The target is the latex serine proteinase inhibitor of papaya (Carica papaya).

Target sequence: VAPKPIVDIDGKPVLYGVDYFVVSAIWGAGGGGLTVYGPGNKKKCPLSVVQDPFDNGEPIIFSAIKNVKDNIVFESVDLNVKFNITINCNETTAWKVDRFPGVIGWTVTLGGEKGYHGFESTHSMFKIKKAGLPFSYKFHFCPSYPRTRLIPCNNVDIFFDKYRIRRLILTNDAKEFVFIKTNR

Starting binder, a 67-residue minibinder: MSWKDYSDREVERIFYAAMRDDPDAARAYFRFMADFRERNRRRGATMSEFLEALAADPELRRRFGLD

Backbone model:
Amino acid sequence: VAPKPIVDIDGKPVLYGVDYFVVSAIWGAGGGGLTVYGPGNKKKCPLSVVQDPFDNGEPIIFSAIKNVKDNIVFESVDLNVKFNITINCNETTAWKVDRFPGVIGWTVTLGGEKGYHGFESTHSMFKIKKAGLPFSYKFHFCPSYPRTRLIPCNNVDIFFDKYRIRRLILTNDAKEFVFIKTNR
Amino acid sequence: MSWKDYSDREVERIFYAAMRDDPDAARAYFRFMADFRERNRRRGATMSEFLEALAADPELRRRFGLD
């Protein structure tokens, strides 16, 4: 069975190690691209992944769990995600699923790990799956590496927290995103 | 009823329906949207401003039913 590459809006394969904006497929109430934000109670750290209401967000880089020859990102393969930015918090910009202050449920936060280093590192593993529109995709949390069952498999969608911040959380619904290669 | 009277959700439904089975329309929309957001970075743009910019292109206006 031939795996399917993830494609950007130009129809070209998404590549590990390359900067992309990850942006809502639909404008309006659906918001913009992905960035980072603190808890919303005047503390600046720790950070979670959030959706900017308008802009394309911050550059994102995908990394393979294990080295691959051609660096092509394929559908439904575990991978790591990070923002390619400098932050003022003592944590990595890599994504993970964790609890987050003031948000009920499982949240996509910063402070993740790369690769497989035992059960905890699986909390930083995501899959990208095809969604309903051409060029659109969703994130799915369901690591294939050995793990505990603490965090159930689920999709990533937007949740407005009590401060009206657009948090990425695990839930049954899935936000549709497109990938835009960027030099910014 | 003109496109100016549509709610955000109605506009979202119209765009989704137009793009679902038309990859060329989807690509045109996503490129236009990405460029529009970058041009207006940090200023903050409204749905009305976005739709006016999109409707100013006769081909995009027709593709997405914004007559």

The site consists mostly of target loops, including those carrying Ile26 and Trp27, Phe54 to Asn56, and Leu133 to Phe135, together with strand residues such as Val178. The binder meets it with three helices and a connecting loop. All structures and outcomes described here are computed, and none has been measured. Each variant makes one or two swaps in the binder and is compared with the parent, the best design up to that point.

## Variant 1: p.Phe30Gln

Binder Phe30, in helix 2, rests against target Ile9, Ala25, Phe135 and Val178. With glutamine here, predicted affinity decreases sharply. Gln30 still reaches Ile9 and Val178 and hydrogen bonds to the Ala25 backbone, but it loses Phe135, and binder Arg37 and Glu38 lose contacts with target Asn56. A polar amide is probably a poor substitute for a ring in this hydrophobic patch.

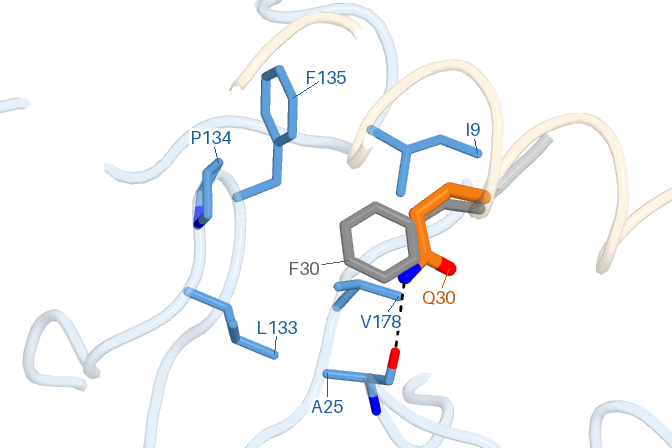
The p.Phe30Gln swap among target Ile9, Ala25, Phe135 and Val178, with the old side chain gray, the new one orange and target residues blue. In every panel, a dashed line is a polar contact in that particular model; only those that persist from model to model count as bonds in the text.

## Variant 2: p.Arg20Tyr and p.Arg27Glu

Binder Arg20, in helix 1, only grazes target Gly132, Leu133 and Pro134, while Arg27, in helix 2, lies against target Phe135. The variant is predicted to bind much worse, and its placement is uncertain. Glu27 may be repelled by nearby target Asp10, but the tyrosine could equally be responsible.

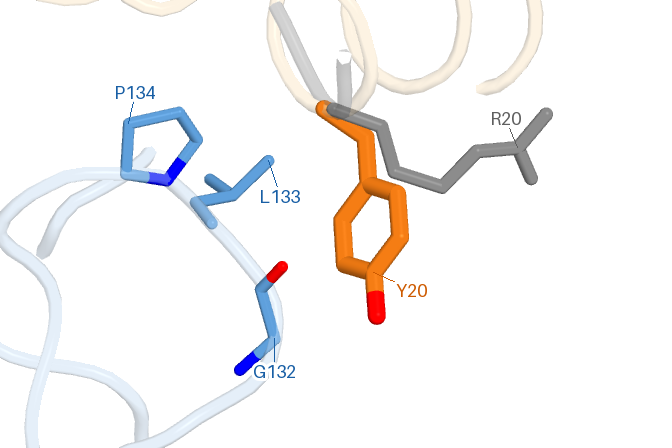
The p.Arg20Tyr swap beside target Gly132, Leu133 and Pro134, overlaid on the parent's pose.

## Variant 3: p.Glu12Lys and p.Arg27Asn

In helix 1, binder Glu12 touches target Ile26 and hydrogen bonds to the backbone of Ala29 and Gly30. Binder Arg27 contacts target Phe135. Predicted affinity increases, and this variant becomes the parent.

Lys12 keeps the Ile26 contact without the backbone bonds. Asn27 stays on Phe135 and adds hydrogen bonds to target Asp10 and the Ile9 backbone, while binder Ala26 also reaches Phe135. A shorter residue at 27 may let helix 2 settle closer, although neither swap can be credited alone.

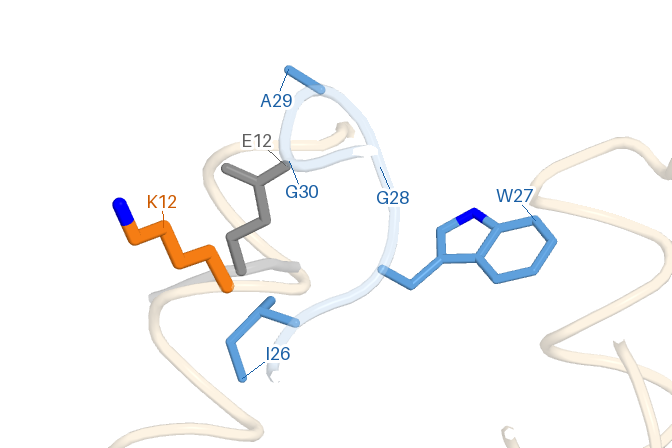
The p.Glu12Lys swap beside the target loop from Ile26 to Gly30.

## Variant 4: p.Ala26Leu

Binder Ala26, in helix 2, sits against target Pro134 and Phe135. Leucine brings a large decrease in predicted affinity, and no reliable binding arrangement emerges. The likely reason is that a methyl group already suits this spot, and a branched side chain disturbs the fit.

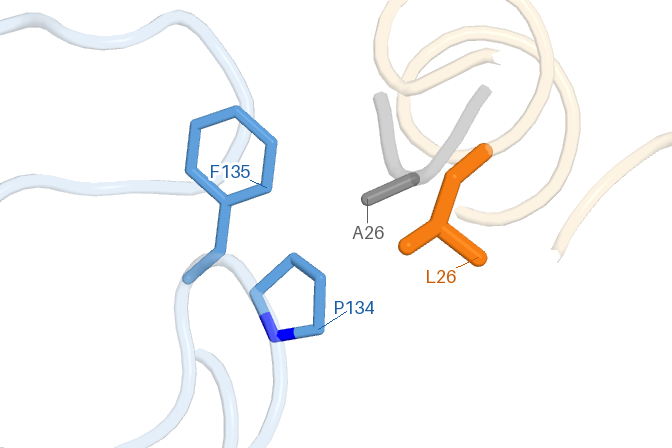
The p.Ala26Leu swap next to target Pro134 and Phe135.

## Variant 5: p.Phe30Tyr and p.Ala34Lys

Binder Phe30 covers target Ile9, Ala25, Phe135 and Val178. One helical turn away, Ala34 touches target Ile180, and its backbone hydrogen bonds to Asn56. The pair is predicted to bind far worse, with no dependable pose. Both swaps add polarity and bulk against hydrophobic surface, so either could account for the loss.

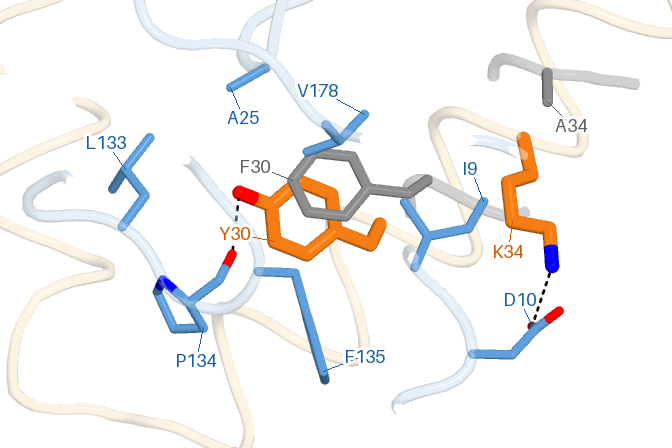
The p.Phe30Tyr and p.Ala34Lys variant, with target Ile9, Ala25, Phe135 and Val178.

## Variant 6: p.Met33Lys and p.Ala45Phe

Binder Met33, in helix 2, contacts target Trp27, and Ala45, in the loop before helix 3, contacts target Phe54. Predicted affinity decreases steeply, and the complex cannot be modelled with confidence. Lysine may bury a charge where methionine was neutral, or phenylalanine may crowd the loop; the effects are not separated.

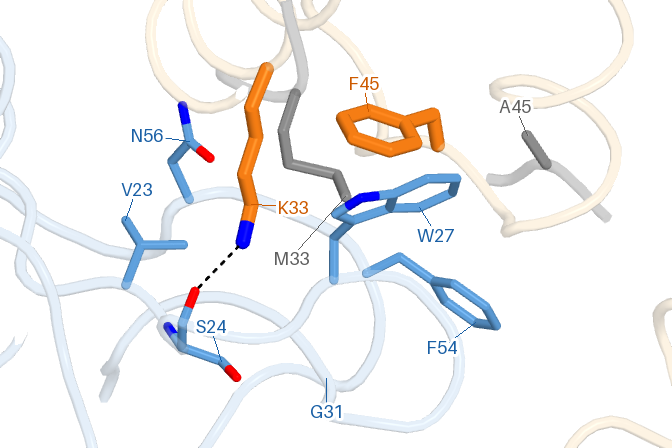
The p.Met33Lys and p.Ala45Phe variant, with target Val23, Trp27 and Phe54.

## Variant 7: p.Phe30Glu and p.Arg37Leu

Binder Phe30 occupies the hydrophobic patch around target Phe135 and Val178. Arg37, further along helix 2, lies on target Phe54 and Asn56 and hydrogen bonds to the backbone of Ser24, Gly31 and Phe54. This combination is predicted to bind much worse, and its position on the target is unresolved. Burying a carboxylate at 30 is probably costly, though this variant alone cannot apportion the loss.

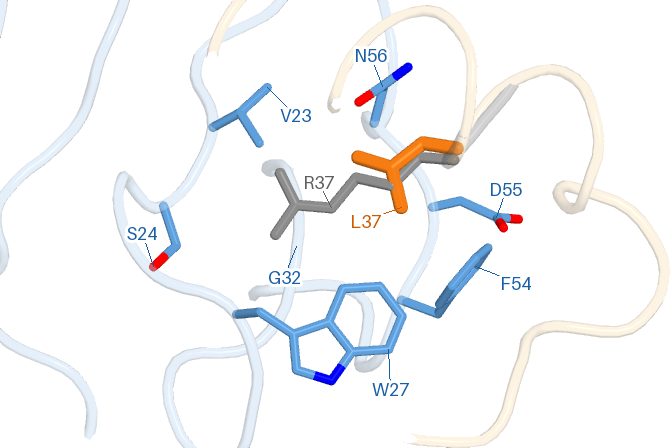
The p.Arg37Leu swap near target Ser24, Trp27, Phe54 and Asn56, overlaid on the parent's pose.

## Variant 8: p.Ala26Trp and p.Tyr29Phe

Binder Ala26 meets target Pro134 and Phe135, and Tyr29, also in helix 2, hydrogen bonds to the target Trp27 backbone. A large decrease in predicted affinity follows.

Trp26 retains both neighbours, and Phe29 touches Trp27 but has no hydroxyl to bond with. Elsewhere, binder Tyr16 loses its hydrogen bond to target Glu176, Met19 leaves target Leu133, and Arg42 loses its backbone bond to target Asp55. The bulky indole may shift the binder, and the missing hydroxyl may add to the cost.

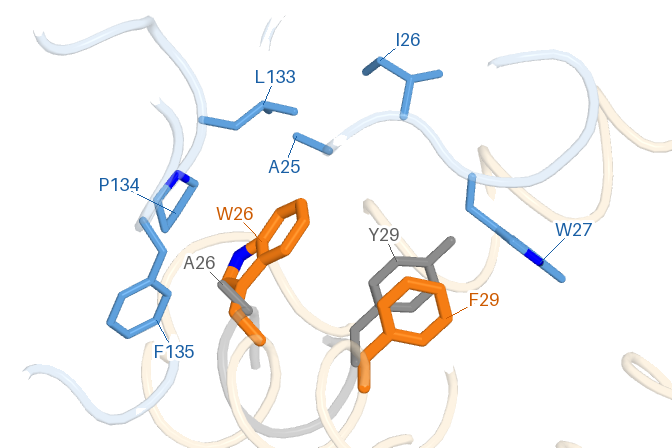
The p.Ala26Trp and p.Tyr29Phe swaps, with target Trp27, Pro134 and Phe135.

## Variant 9: p.Gly44Met

Binder Gly44, in the loop, makes only marginal contact with target Phe54. The methionine variant is predicted to bind far worse and has no trustworthy placement. The contacts do not explain this; glycine may permit a backbone turn that methionine resists.

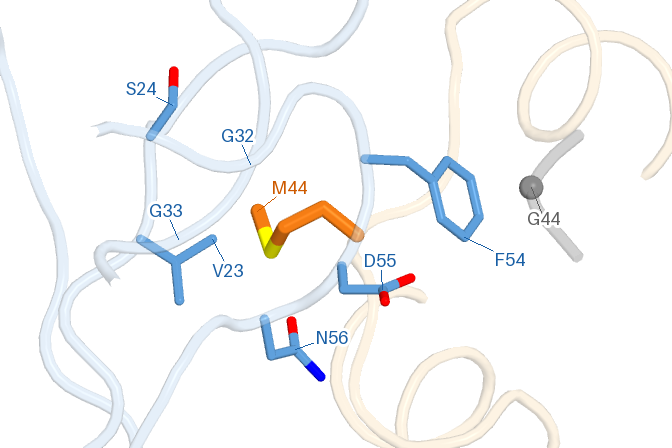
The p.Gly44Met swap near target Phe54, Asp55 and Asn56, overlaid on the parent's pose.

## Variant 10: p.Asn40Tyr

Binder Asn40, at the end of helix 2, leans on target Phe54. Predicted affinity decreases greatly with tyrosine, which finds no stable partner on the target. Binder Pro23 also leaves target Phe135, and Asn27 and Arg37 lose hydrogen bonds to target Asp10 and Gly31, respectively. The ring apparently unsettles the helix instead of stacking on Phe54.

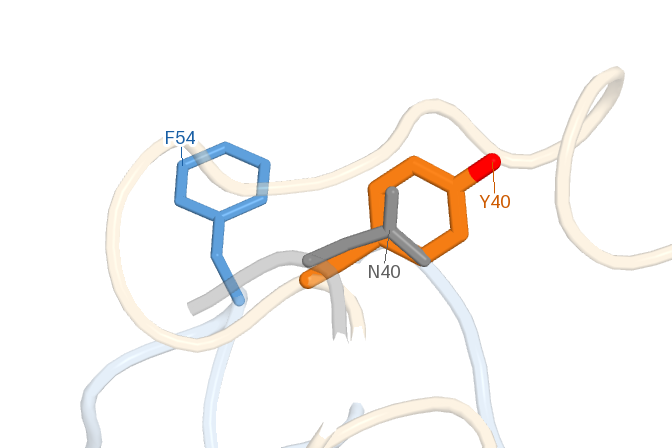
The p.Asn40Tyr swap beside target Phe54.

## Variant 11: p.Tyr16Ile and p.Thr46Glu

In helix 1, binder Tyr16 contacts target Leu133 and hydrogen bonds to Glu176, while loop residue Thr46 just brushes target Trp27. The variant is predicted to bind much worse.

Ile16 keeps Leu133 but cannot bond to Glu176, and Glu46 remains peripheral. Binder Arg37 loses its packing against target Phe54, and Glu38 its salt bridge to target Arg184. Removing the tyrosine is a plausible cause, though it is not tested alone.

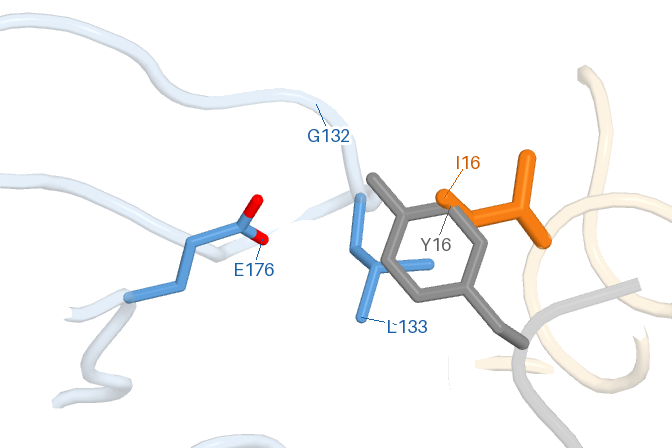
The p.Tyr16Ile swap with target Gly132, Leu133 and Glu176.

## Variant 12: p.Phe30Tyr and p.Ala45Leu

Binder Phe30 contacts target Ile9, Ala25, Phe135 and Val178, and binder Ala45 rests on target Phe54. Predicted affinity decreases, though less severely than in variant 5.

Tyr30 preserves the ring's contacts and adds a hydrogen bond to the target Pro134 backbone, whereas Leu45 scarcely reaches Phe54. Tyrosine can therefore fit in the model. The loss may reflect the cost of burying its hydroxyl, poorer loop packing, or both.

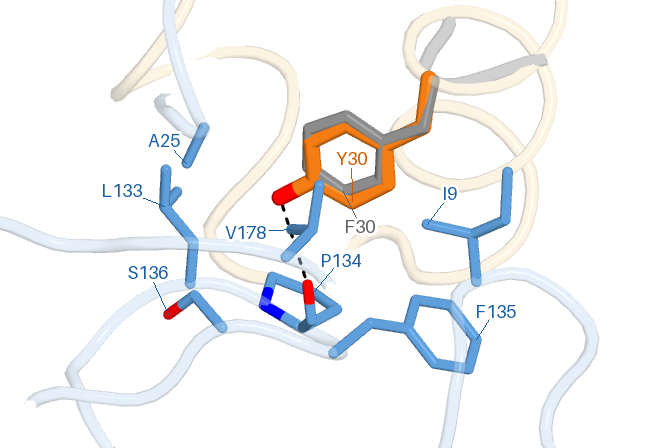
The p.Phe30Tyr swap among target Ile9, Ala25, Pro134, Phe135 and Val178.

## Variant 13: p.Arg31Leu and p.Ala45Met

Binder Arg31, in helix 2, forms a salt bridge with target Asp10, and binder Ala45 touches target Phe54. Together the swaps are predicted to bind far worse, leaving the pose in doubt. Leucine cannot form the salt bridge, and methionine may overfill the loop. Larger residues at 45 have repeatedly accompanied losses, but always alongside another swap.

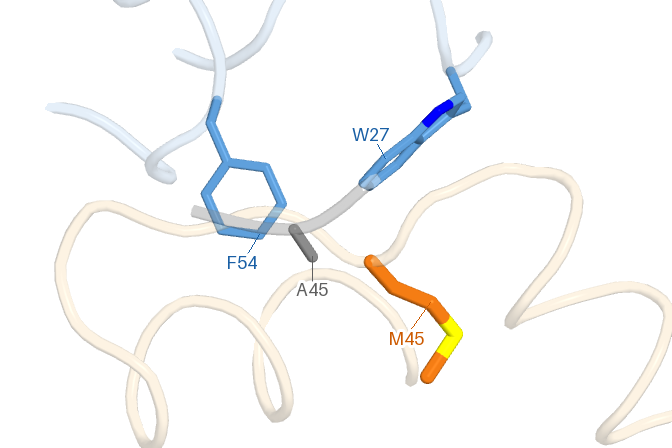
The p.Ala45Met swap near target Trp27 and Phe54, overlaid on the parent's pose.

## Variant 14: p.Arg37Leu

Binder Arg37 lies against target Phe54 and Asn56, with hydrogen bonds to the backbone of Ser24, Gly31 and Phe54. With leucine, predicted affinity increases, and the swap is carried into the new parent.

Leu37 nestles against target Trp27, Asp55 and Asn56. Binder Phe15, Met19 and Tyr29 gain contact with target Ile26, while Lys12 loses it; Pro23 leaves target Phe135, and Asn27 loses its bond to target Asp10. Hydrophobic packing beside Trp27 probably outweighs hydrogen bonds that require a partly buried charge. The result also points to p.Phe30Glu as the source of the loss in variant 7.

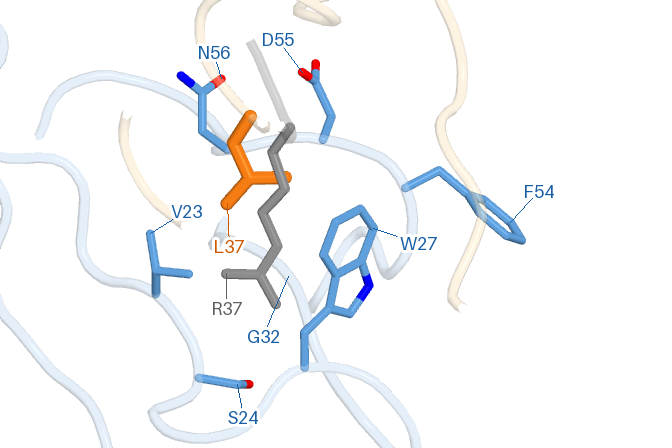
The p.Arg37Leu swap among target Trp27, Phe54, Asp55 and Asn56.

## Variant 15: p.Asn27Ala and p.Met47Lys

Binder Asn27 touches target Phe135 and hydrogen bonds to the Ile9 backbone. Met47, in helix 3, contacts target Gly28. The variant is predicted to bind better and takes over as parent.

Ala27 keeps Phe135 without the hydrogen bond, and Lys47 lies along both Trp27 and Gly28. Binder Met19 and Tyr29 no longer touch target Ile26. Alanine may stabilize the helix, and lysine may pack its hydrocarbon stem while its charge stays in water. Their separate contributions are unknown.

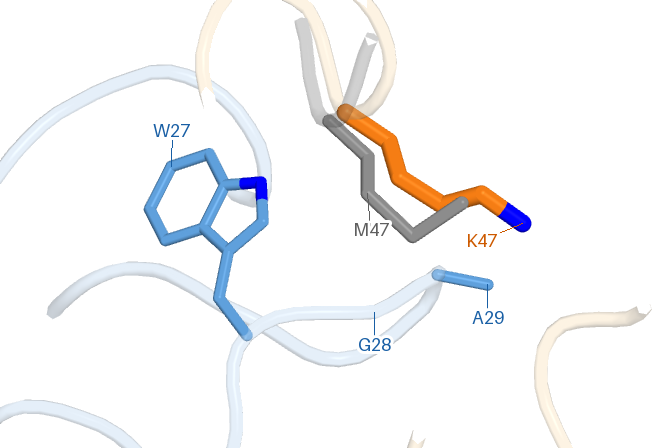
The p.Met47Lys swap beside target Trp27, Gly28 and Ala29.

## Variant 16: p.Ala26Tyr and p.Glu38Gln

Binder Ala26 fits against target Pro134 and Phe135, while Glu38, in helix 2, only skims target Phe21 and Asn56. Predicted affinity decreases sharply, and no clear binding mode remains. Crowding at 26 would agree with the leucine and tryptophan results, although a contribution from Gln38 cannot be excluded.

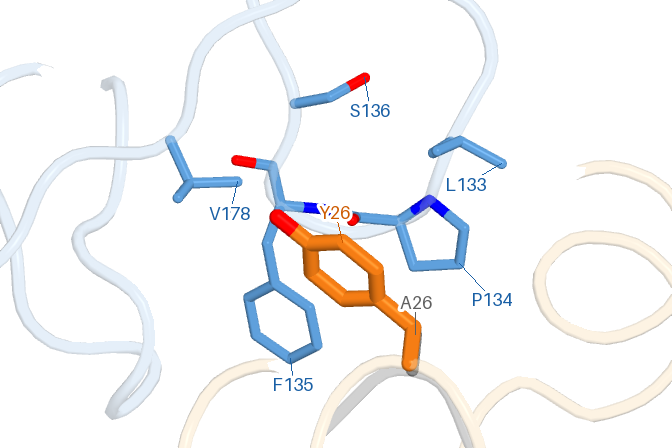
The p.Ala26Tyr swap near target Leu133, Pro134 and Phe135, overlaid on the parent's pose.

## Variant 17: p.Phe15Ile

Binder Phe15, in helix 1, contacts target Ile26. The isoleucine variant is predicted to bind worse, and the parent is retained. Ile15 still touches Ile26, so the contacts offer little explanation. A smaller, beta-branched side chain may cover it less fully or suit the helix less well.

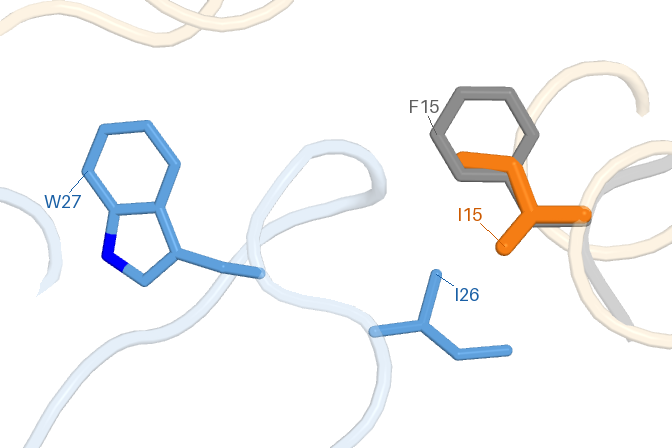
The p.Phe15Ile swap with target Ile26 and Trp27.

## The final design and what the target favors

Variant 15 is the best design overall, carrying p.Glu12Lys, p.Arg27Ala, p.Arg37Leu and p.Met47Lys relative to the start. It is predicted to bind far better than the starting binder, and its interface is modelled with confidence.

Final sequence: MSWKDYSDREVKRIFYAAMRDDPDAAAAYFRFMADFLERNRRRGATKSEFLEALAADPELRRRFGLD

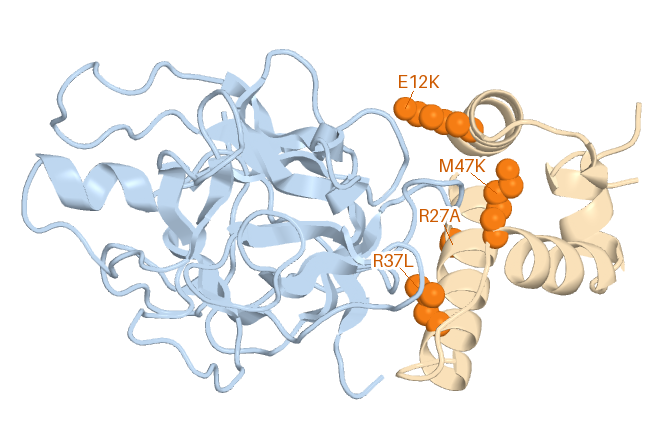
The whole final complex, with the target pale blue, the binder pale orange and side chains that differ from the start as orange spheres.

The predictions favor a closely fitted hydrophobic centre on binder helix 2. Phenylalanine at 30 covers target Ile9, Ala25, Phe135 and Val178, alanine at 26 fits against Pro134 and Phe135, and leucine at 37 packs beside Trp27. On helix 1, Phe15 is preferred to isoleucine against target Ile26. Each of these preferences is supported by a single swap.

Paired swaps give weaker support for alanine at 27, lysines at 12 and 47, and keeping Tyr16 and Tyr29, which hydrogen bond to target Glu176 and the Trp27 backbone. In the final model, binder Arg41 and Arg42 also form salt bridges with target Glu58, and Asp35 with target Arg184, although these positions are untested.

The changes the predictions disfavor are polar or charged residues at binder position 30, extra bulk at 26, and large residues at 40, 44 and possibly 45, near target Phe54. At this site, a snug nonpolar fit appears to matter more than an added hydrogen bond.